Design review of a minibinder against glutamate 5-kinase

The target was glutamate 5-kinase, represented by this sequence: MDKGAENAVKKGMGLLPSGIVEVSGEFDRGDIVDIGSDGKVFAKGITDYTSSELNKIKGKHSDMIEKTLGYKNYDEVVRKTNIGLL

The starting design was a 72-residue minibinder: HKSEMEILEEILGEDLGLEPSSIEFRLFRHSIRTGYSPERFLRKYAKHAGKEEAEKAVKVYRKIRREVALNQ

Computed backbone of the complex, before any changes:
Amino acid sequence: MDKGAENAVKKGMGLLPSGIVEVSGEFDRGDIVDIGSDGKVFAKGITDYTSSELNKIKGKHSDMIEKTLGYKNYDEVVRKTNIGLL
Amino acid sequence: HKSEMEILEEILGEDLGLEPSSIEFRLFRHSIRTGYSPERFLRKYAKHAGKEEAEKAVKVYRKIRREVALNQ
């Protein structure tokens, strides 16, 4: 993710699609995933979207989720209450 | 009546020593709110922390489910 998104998450904000630069590995909704910046994992979170869905919406504004996927669960990829800082 | 959060804090703190800020605590909370079966909870927890830890955790998860159901 970019530095602005990292700072927002550290301030207790959720992870938005626009803050995602790269998606690695395969995972399903409800999995615990690593959240990193500059090659360093700084948090873990419970994802609300699969790895496939994230690869389609990464870098896009949350308003584009429904247009991109055909549906939308949450604006946040990882809700703020589902993030644990390391 | 105790809230869902109060039940989680009490049981997870006493039985597992988990703080509300930990990702493990948040997985318990998420699983309760989503209605995961103990089997699905076990799989998600094991993926994170391994089967041995997940088997301990699922016993606590069943206890929480009972308490939440009783506190309606």

Every structure and binding outcome described here was computed by prediction, and none was measured in an experiment.

1. R26I, in the binder's second helix, made the modelled interaction stronger than in the starting design. The arginine had hydrogen-bonded to the backbone of target T81 and I83 while resting against target T81 and N82. Isoleucine gave up those hydrogen bonds, stayed against target N82 and reached target I46 on a strand. A compact hydrocarbon side chain beside another isoleucine may have been worth more than polar contacts made by a long, flexible one. This variant became the working design.

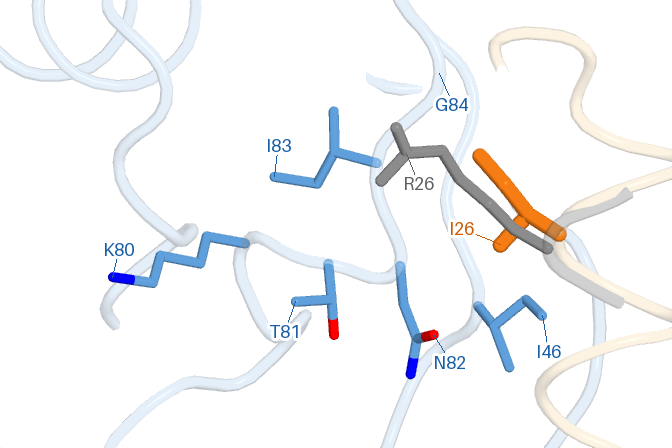
R26I is shown with target I46, K80, T81, N82, I83 and G84, with the old side chain in gray, the new one in orange and the target's residues in blue. These views use one predicted model apiece and draw its polar contacts as dashes; the description keeps to bonds found in a majority of the models.

2. I23Y, also in the second helix, was predicted to destabilize the complex severely. The isoleucine had nestled against target I32, K44 and G45, all on strands, whereas with tyrosine the binder could not be placed reliably on the target. Glycine has no side chain and allows a partner to approach closely, so a plausible reading is that the large phenol ring did not fit the space that isoleucine filled. The binder kept I23.

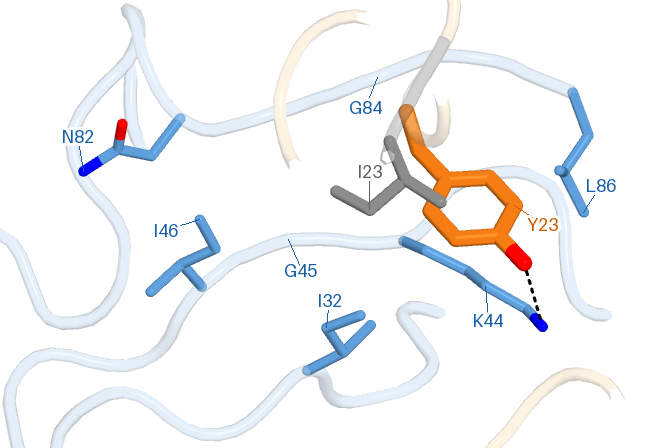
I23Y is shown with target I32, K44, G45, I46, N82, G84 and L86.

3. The calculation strongly disfavored K47E, in the binder's third helix. The lysine had lain against target D31 and formed a salt bridge with it, and after the mutation no dependable binding mode emerged. Reversing the charge would both remove that attraction and bring two carboxylates together, which is the likely cause. The mutation was dropped.

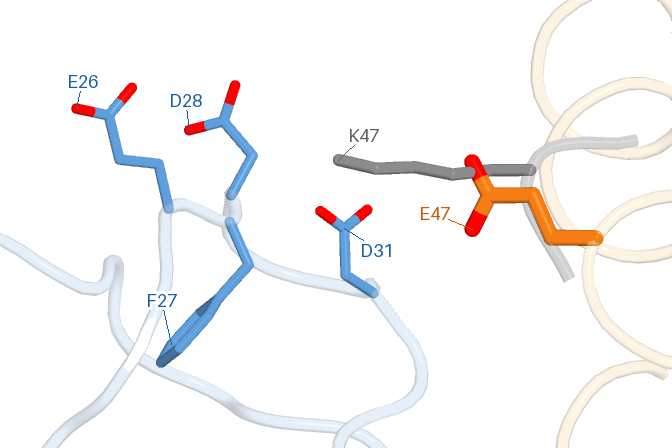
K47E appears beside target E26, F27, D28 and D31.

4. With K44R in the binder's third helix, the modelled interaction got weaker. The lysine had hydrogen-bonded to the backbone of target R29, leaned on target G30 and formed a salt bridge with target D31. Arginine kept the positive charge and made all the same contacts, so these do not explain the loss. Its broad guanidinium group may suit the spot less well than a small amine, but that is conjecture. The working design retained lysine.

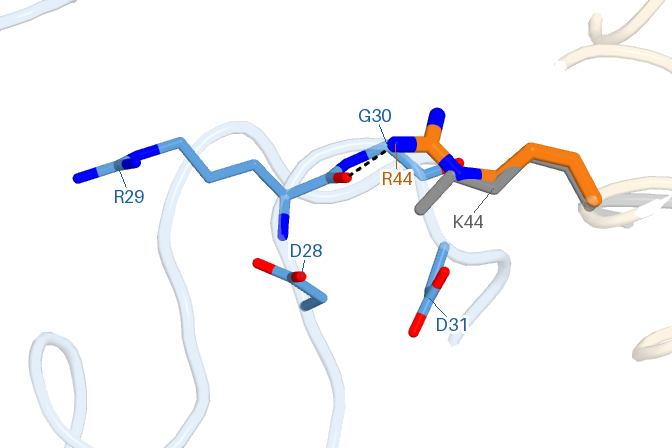
The binder's K44R mutation is drawn with target D28, R29, G30 and D31.

5. R29A/Y36F/H48E had a large negative predicted effect. Binder R29, in the second helix, had hydrogen-bonded to the backbone of target T81. Binder Y36, in a loop, had only grazed target R29 and G30, and binder H48, in the third helix, had sat against target I32. The variant had no trustworthy placement from which to read new contacts. Losing the hydrogen bond or putting a charge beside a hydrophobic residue could each have been costly, but this variant could not separate the mutations, and it was set aside.

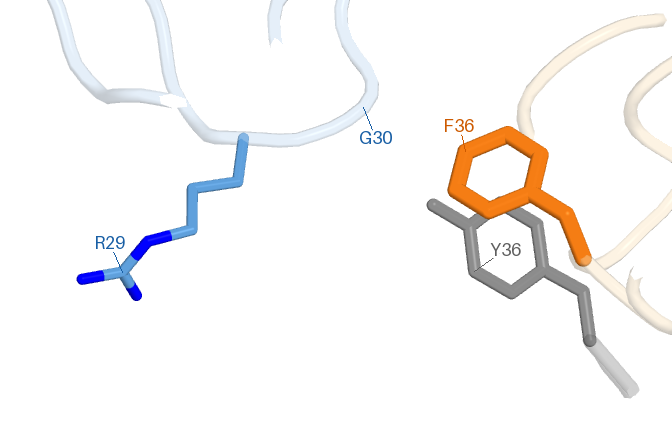
Y36F, one of this variant's mutations, is shown with target R29 and G30.

6. The I23Y/R29F/K47S variant, altered in the second and third helices, was expected to be a much weaker binder. The original residues had supplied the fit against target I32, K44 and G45, the hydrogen bond to the backbone of target T81 and the salt bridge with target D31, respectively. The prediction did not settle on a complex without them. I23Y had been very damaging alone and could account for the result, leaving the separate costs of R29F and K47S unknown, although neither new side chain could reproduce the polar contact it replaced. None was kept.

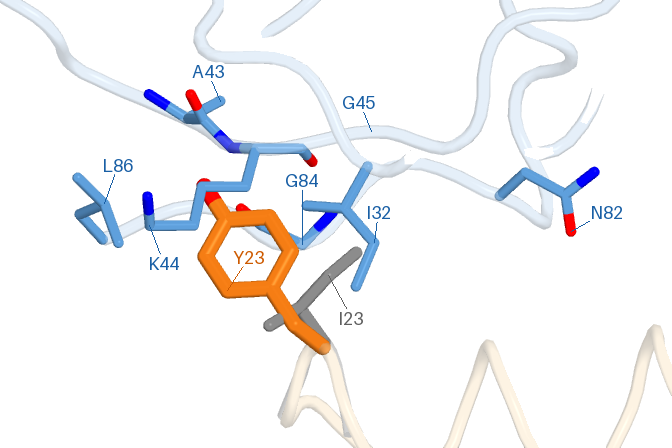
I23Y is shown with the variant laid onto the earlier design's pose, near target I32, A43, K44, G45, N82, G84 and L86.

7. S21D, in a binder loop, left the modelled interaction essentially unchanged. Serine had made only glancing contact with target G84, and aspartate did the same. The position seemed to lie far enough toward the rim of the interface for an added negative charge to matter little. The working design stayed as it was.

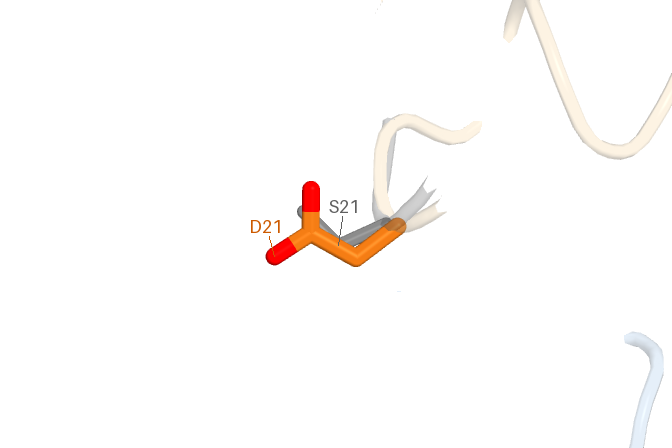
S21D is shown in close-up, with no target residue near enough to be drawn.

8. E4M/L27F/Y36F was predicted to stabilize the complex. Binder position 4, in the first helix, had no lasting contact with the target before or after. In the second helix, phenylalanine at 27 lay against target I32 and I46, as leucine had. The loop residue at 36 went from brushing target R29 and G30 to brushing only G30. Elsewhere, binder K47 gained a hydrogen bond to the backbone of target E26 and lost its close packing with target D31, though the salt bridge remained, and binder I26 lost contact with target I46. The aromatic ring at 27 may have covered the two target isoleucines more fully, but no mutation was isolated, so none can take the credit. All three entered the working design.

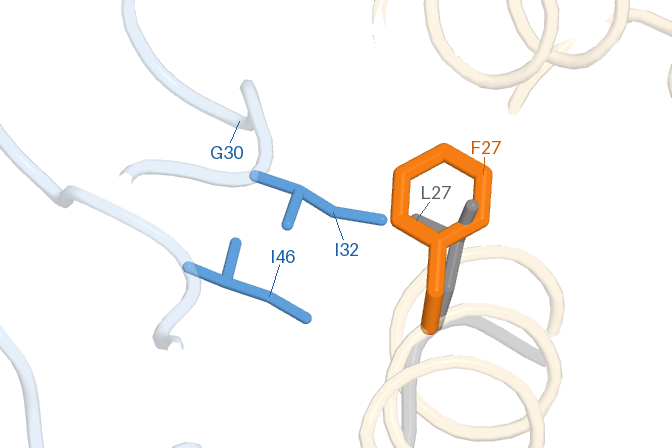
L27F, one of this variant's mutations, is shown with target G30, I32 and I46.

9. The predicted effect of E19M, in a binder loop, was about neutral. Neither glutamate nor methionine held a steady contact with the target, so exchanging a charge for a hydrophobic side chain presumably offered the interface nothing. The mutation was not carried forward.

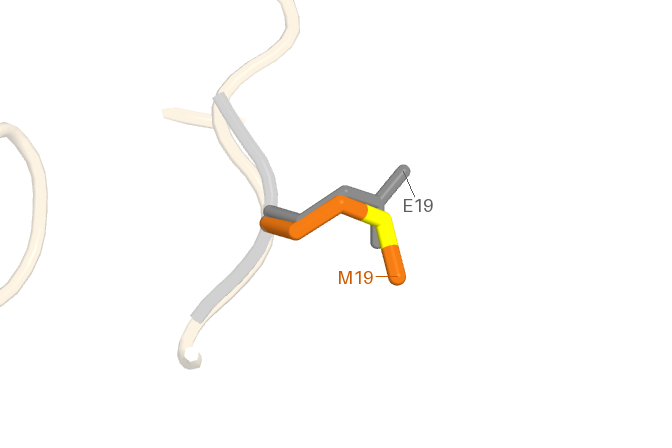
E19M is shown with no target residue within drawing distance.

10. I23Q/H30L/H48K made the modelled interaction far weaker. In the second helix, binder I23 had fitted against target I32, K44 and G45, and binder H30 against target I46. In the third, binder H48 had rested on target I32 and K44. No reliable arrangement of the two proteins was found for the variant. Glutamine would put a polar amide into a largely nonpolar contact, and lysine at 48 would bring a positive charge near target K44. Either might have hurt, and H30L could not be judged in their company. The working design was unchanged.

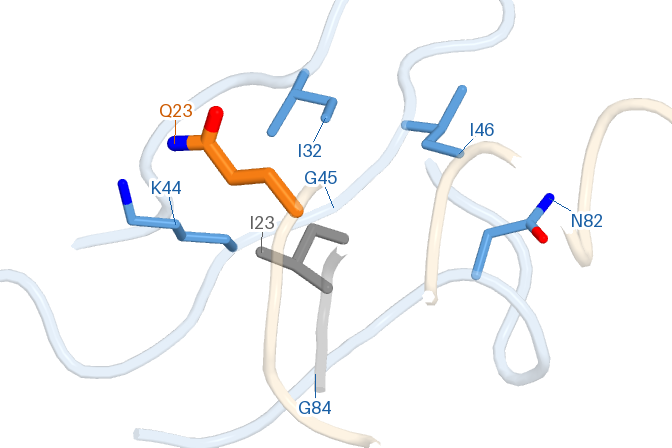
I23Q, one of this variant's mutations, is drawn with target I32, K44, G45, I46, N82 and G84.

11. S21A/K44N/H48V was heavily disfavored by the calculation. Alanine in the binder's loop skimmed target G84 as serine had, and valine in the third helix kept the histidine's contacts with target I32 and K44. Asparagine at binder position 44 lost the lysine's salt bridge with target D31 and its contacts with target R29 and G30. It instead lay against target D31 and I32, hydrogen-bonding to the former and to the backbone of the latter. Binder R40 took over the hydrogen bond to the backbone of target R29 and a salt bridge with target D31, and binder F36 settled onto target G30. Meanwhile, binder K47 lost both its salt bridge with target D31 and its hydrogen bond to target E26. The rearranged polar network may have been a poor substitute, though valine may also have filled the histidine's place badly. The variant was discarded.

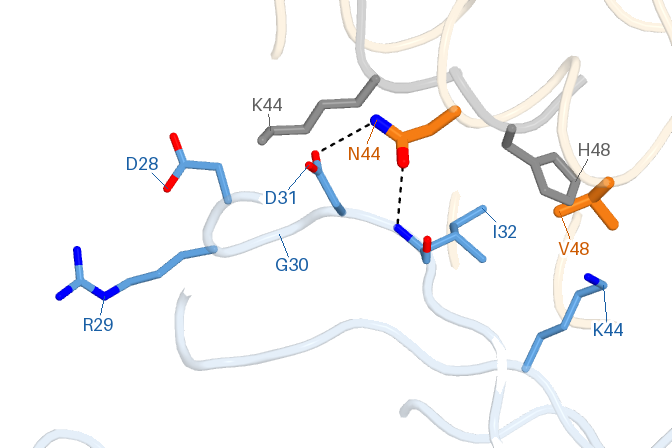
The binder's K44N and H48V mutations are shown with target D28, R29, G30, D31, I32 and K44.

12. I23E, in the second helix, was predicted to destabilize the complex greatly. The isoleucine's contacts with target I32, K44 and G45 gave way to a model in which the binder's position was uncertain. Although target K44 might seem to offer a salt bridge, this site appeared to call for nonpolar packing, and stripping water from a carboxylate to bury it is costly. Isoleucine stayed.

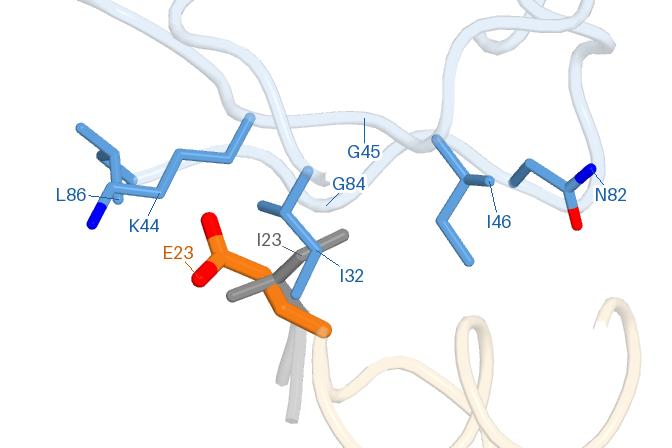
I23E appears with target I32, K44, G45, I46, N82, G84 and L86.

13. H1G/M5E/I64A was expected to bind about as well as the working design. These binder positions lay in the N-terminal loop, the first helix and the fourth helix, and none engaged the target consistently with either its old or its new side chain. That probably explains why such large chemical changes were tolerated together. They were not adopted.

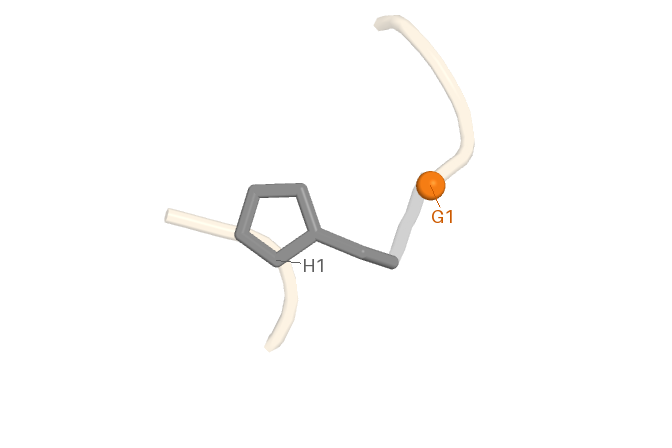
H1G, one of this variant's mutations, is shown with no target residue close enough to draw.

14. The calculation favored H1Q, at the binder's N-terminus. Neither histidine nor glutamine made a persistent contact with the target, so the contacts offer no explanation for the gain. The mutation joined the working design.

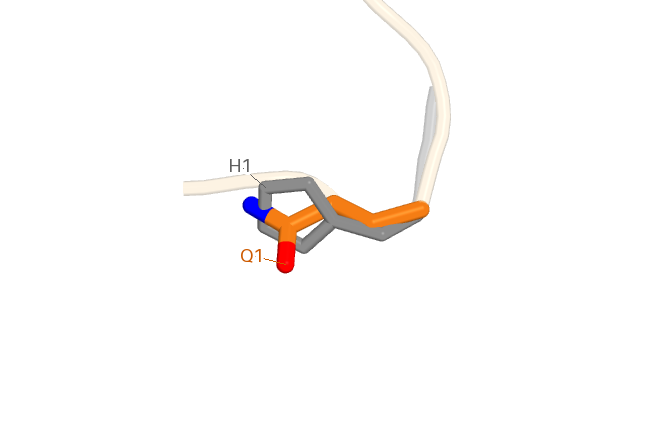
H1Q is shown in close-up, with no target residue near enough to appear.

15. With F27W in the binder's second helix, the modelled interaction became much weaker. Tryptophan met target I32 and I46, just as phenylalanine had. Around it, binder Y45 came into contact with target I32, while binder K47 returned to lie against target D31 and lost its hydrogen bond to the backbone of target E26. Since leucine and phenylalanine had both been accommodated, the bulkier indole may have exceeded the available room and shifted the neighboring helix. The added contacts did not translate into a better prediction, and the binder kept F27.

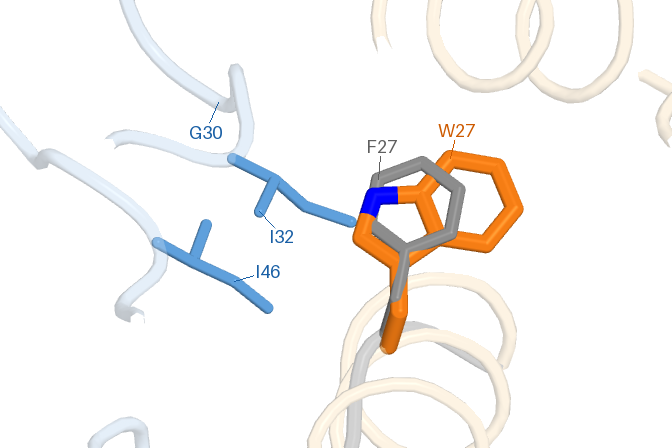
The binder's F27W mutation is drawn with target G30, I32 and I46.

16. H48N, in the third helix, had a strongly negative predicted effect. The histidine had lain across target I32 and K44, and with asparagine the model gave no credible docking. Asparagine can mimic some of histidine's hydrogen bonding but is smaller and has no ring, which suggests that the shape and flat surface of the imidazole mattered here. The mutation was rejected.

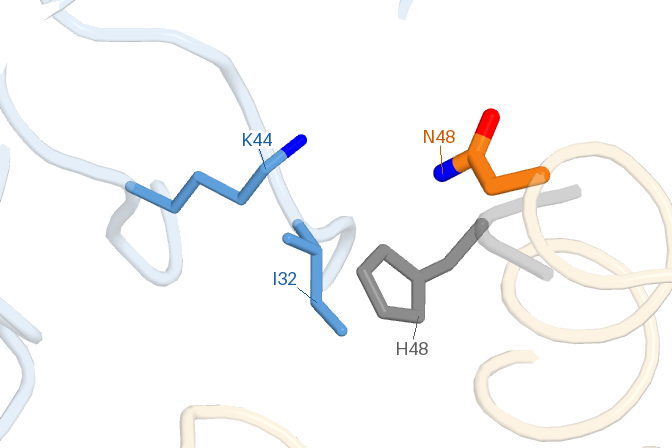
H48N is shown with the variant laid onto the earlier design's pose, beside target I32 and K44.

17. I23L, in the second helix, yielded what was expected to be a far weaker binder. Leucine preserved the isoleucine's contacts with target I32 and K44 but lost the one with target G45. The two side chains have the same size and similar hydrophobicity, differing in where they branch. The site therefore seemed to select for shape as well as nonpolar character, in keeping with the poor results for tyrosine and glutamate and for the variant containing glutamine. The working design again kept isoleucine.

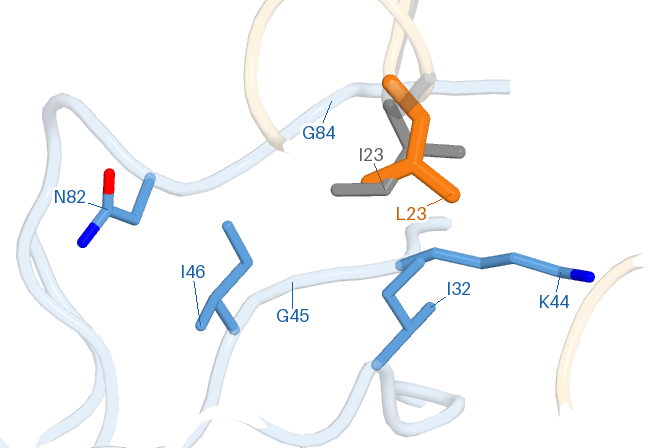
I23L is shown with target I32, K44, G45, I46, N82 and G84.

18. H48E on its own, in the third helix, was predicted to destabilize the complex sharply. Without the histidine that had rested on target I32 and K44, the binder could not be positioned with any certainty. Any attraction between glutamate and target K44 apparently failed to make up for the missing ring and a charge beside target I32. This mutation alone might also have been enough to explain the fifth variant's result, although the working design had changed since then. It was not kept.

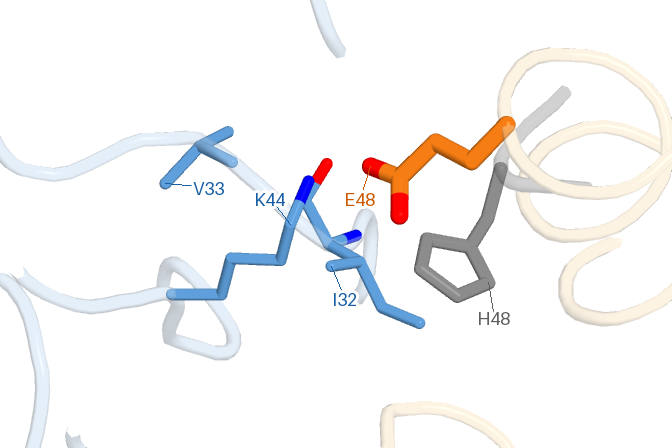
H48E is shown with the variant laid onto the earlier design's pose, near target I32, V33 and K44.

The best design overall was variant 14, which carried H1Q/E4M/R26I/L27F/Y36F. It was predicted to be a far stronger binder than the starting design, and its interface was modelled with confidence. Its sequence was: QKSMMEILEEILGEDLGLEPSSIEFIFFRHSIRTGFSPERFLRKYAKHAGKEEAEKAVKVYRKIRREVALNQ

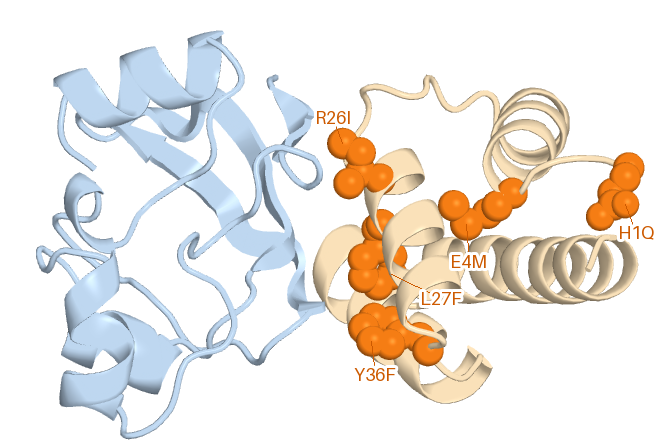
The whole final complex is shown with the target in pale blue, the binder in pale orange and the side chains that differ from the start as orange spheres.

The predictions favored a binder whose second helix laid closely fitting hydrophobic side chains over the target's strands at I32, K44, G45 and I46. Binder position 23 called for isoleucine, with even leucine strongly disfavored. At position 26, next to target N82, isoleucine was preferred to arginine. Position 27 accommodated leucine or phenylalanine over target I32 and I46, the latter arriving in a favored group of mutations, but did not tolerate tryptophan. Binder H30 against target I46 and binder R29 bonded to the backbone of target T81 completed this face, though neither was tested alone.

From the third helix, the predictions favored lysines at binder positions 44 and 47, both paired with target D31 and hydrogen-bonded to the backbone of target R29 and E26, respectively. They also favored histidine at 48 against target I32 and K44, since every variant that replaced it fared far worse. Positions at the rim or away from the interface were mostly tolerant, and the benefit of glutamine at position 1 remained unexplained. On these calculations, the changes to avoid are acidic residues at binder positions 23, 47 and 48, oversized rings at 23 and 27, and even the seemingly conservative mutations I23L, K44R and H48N.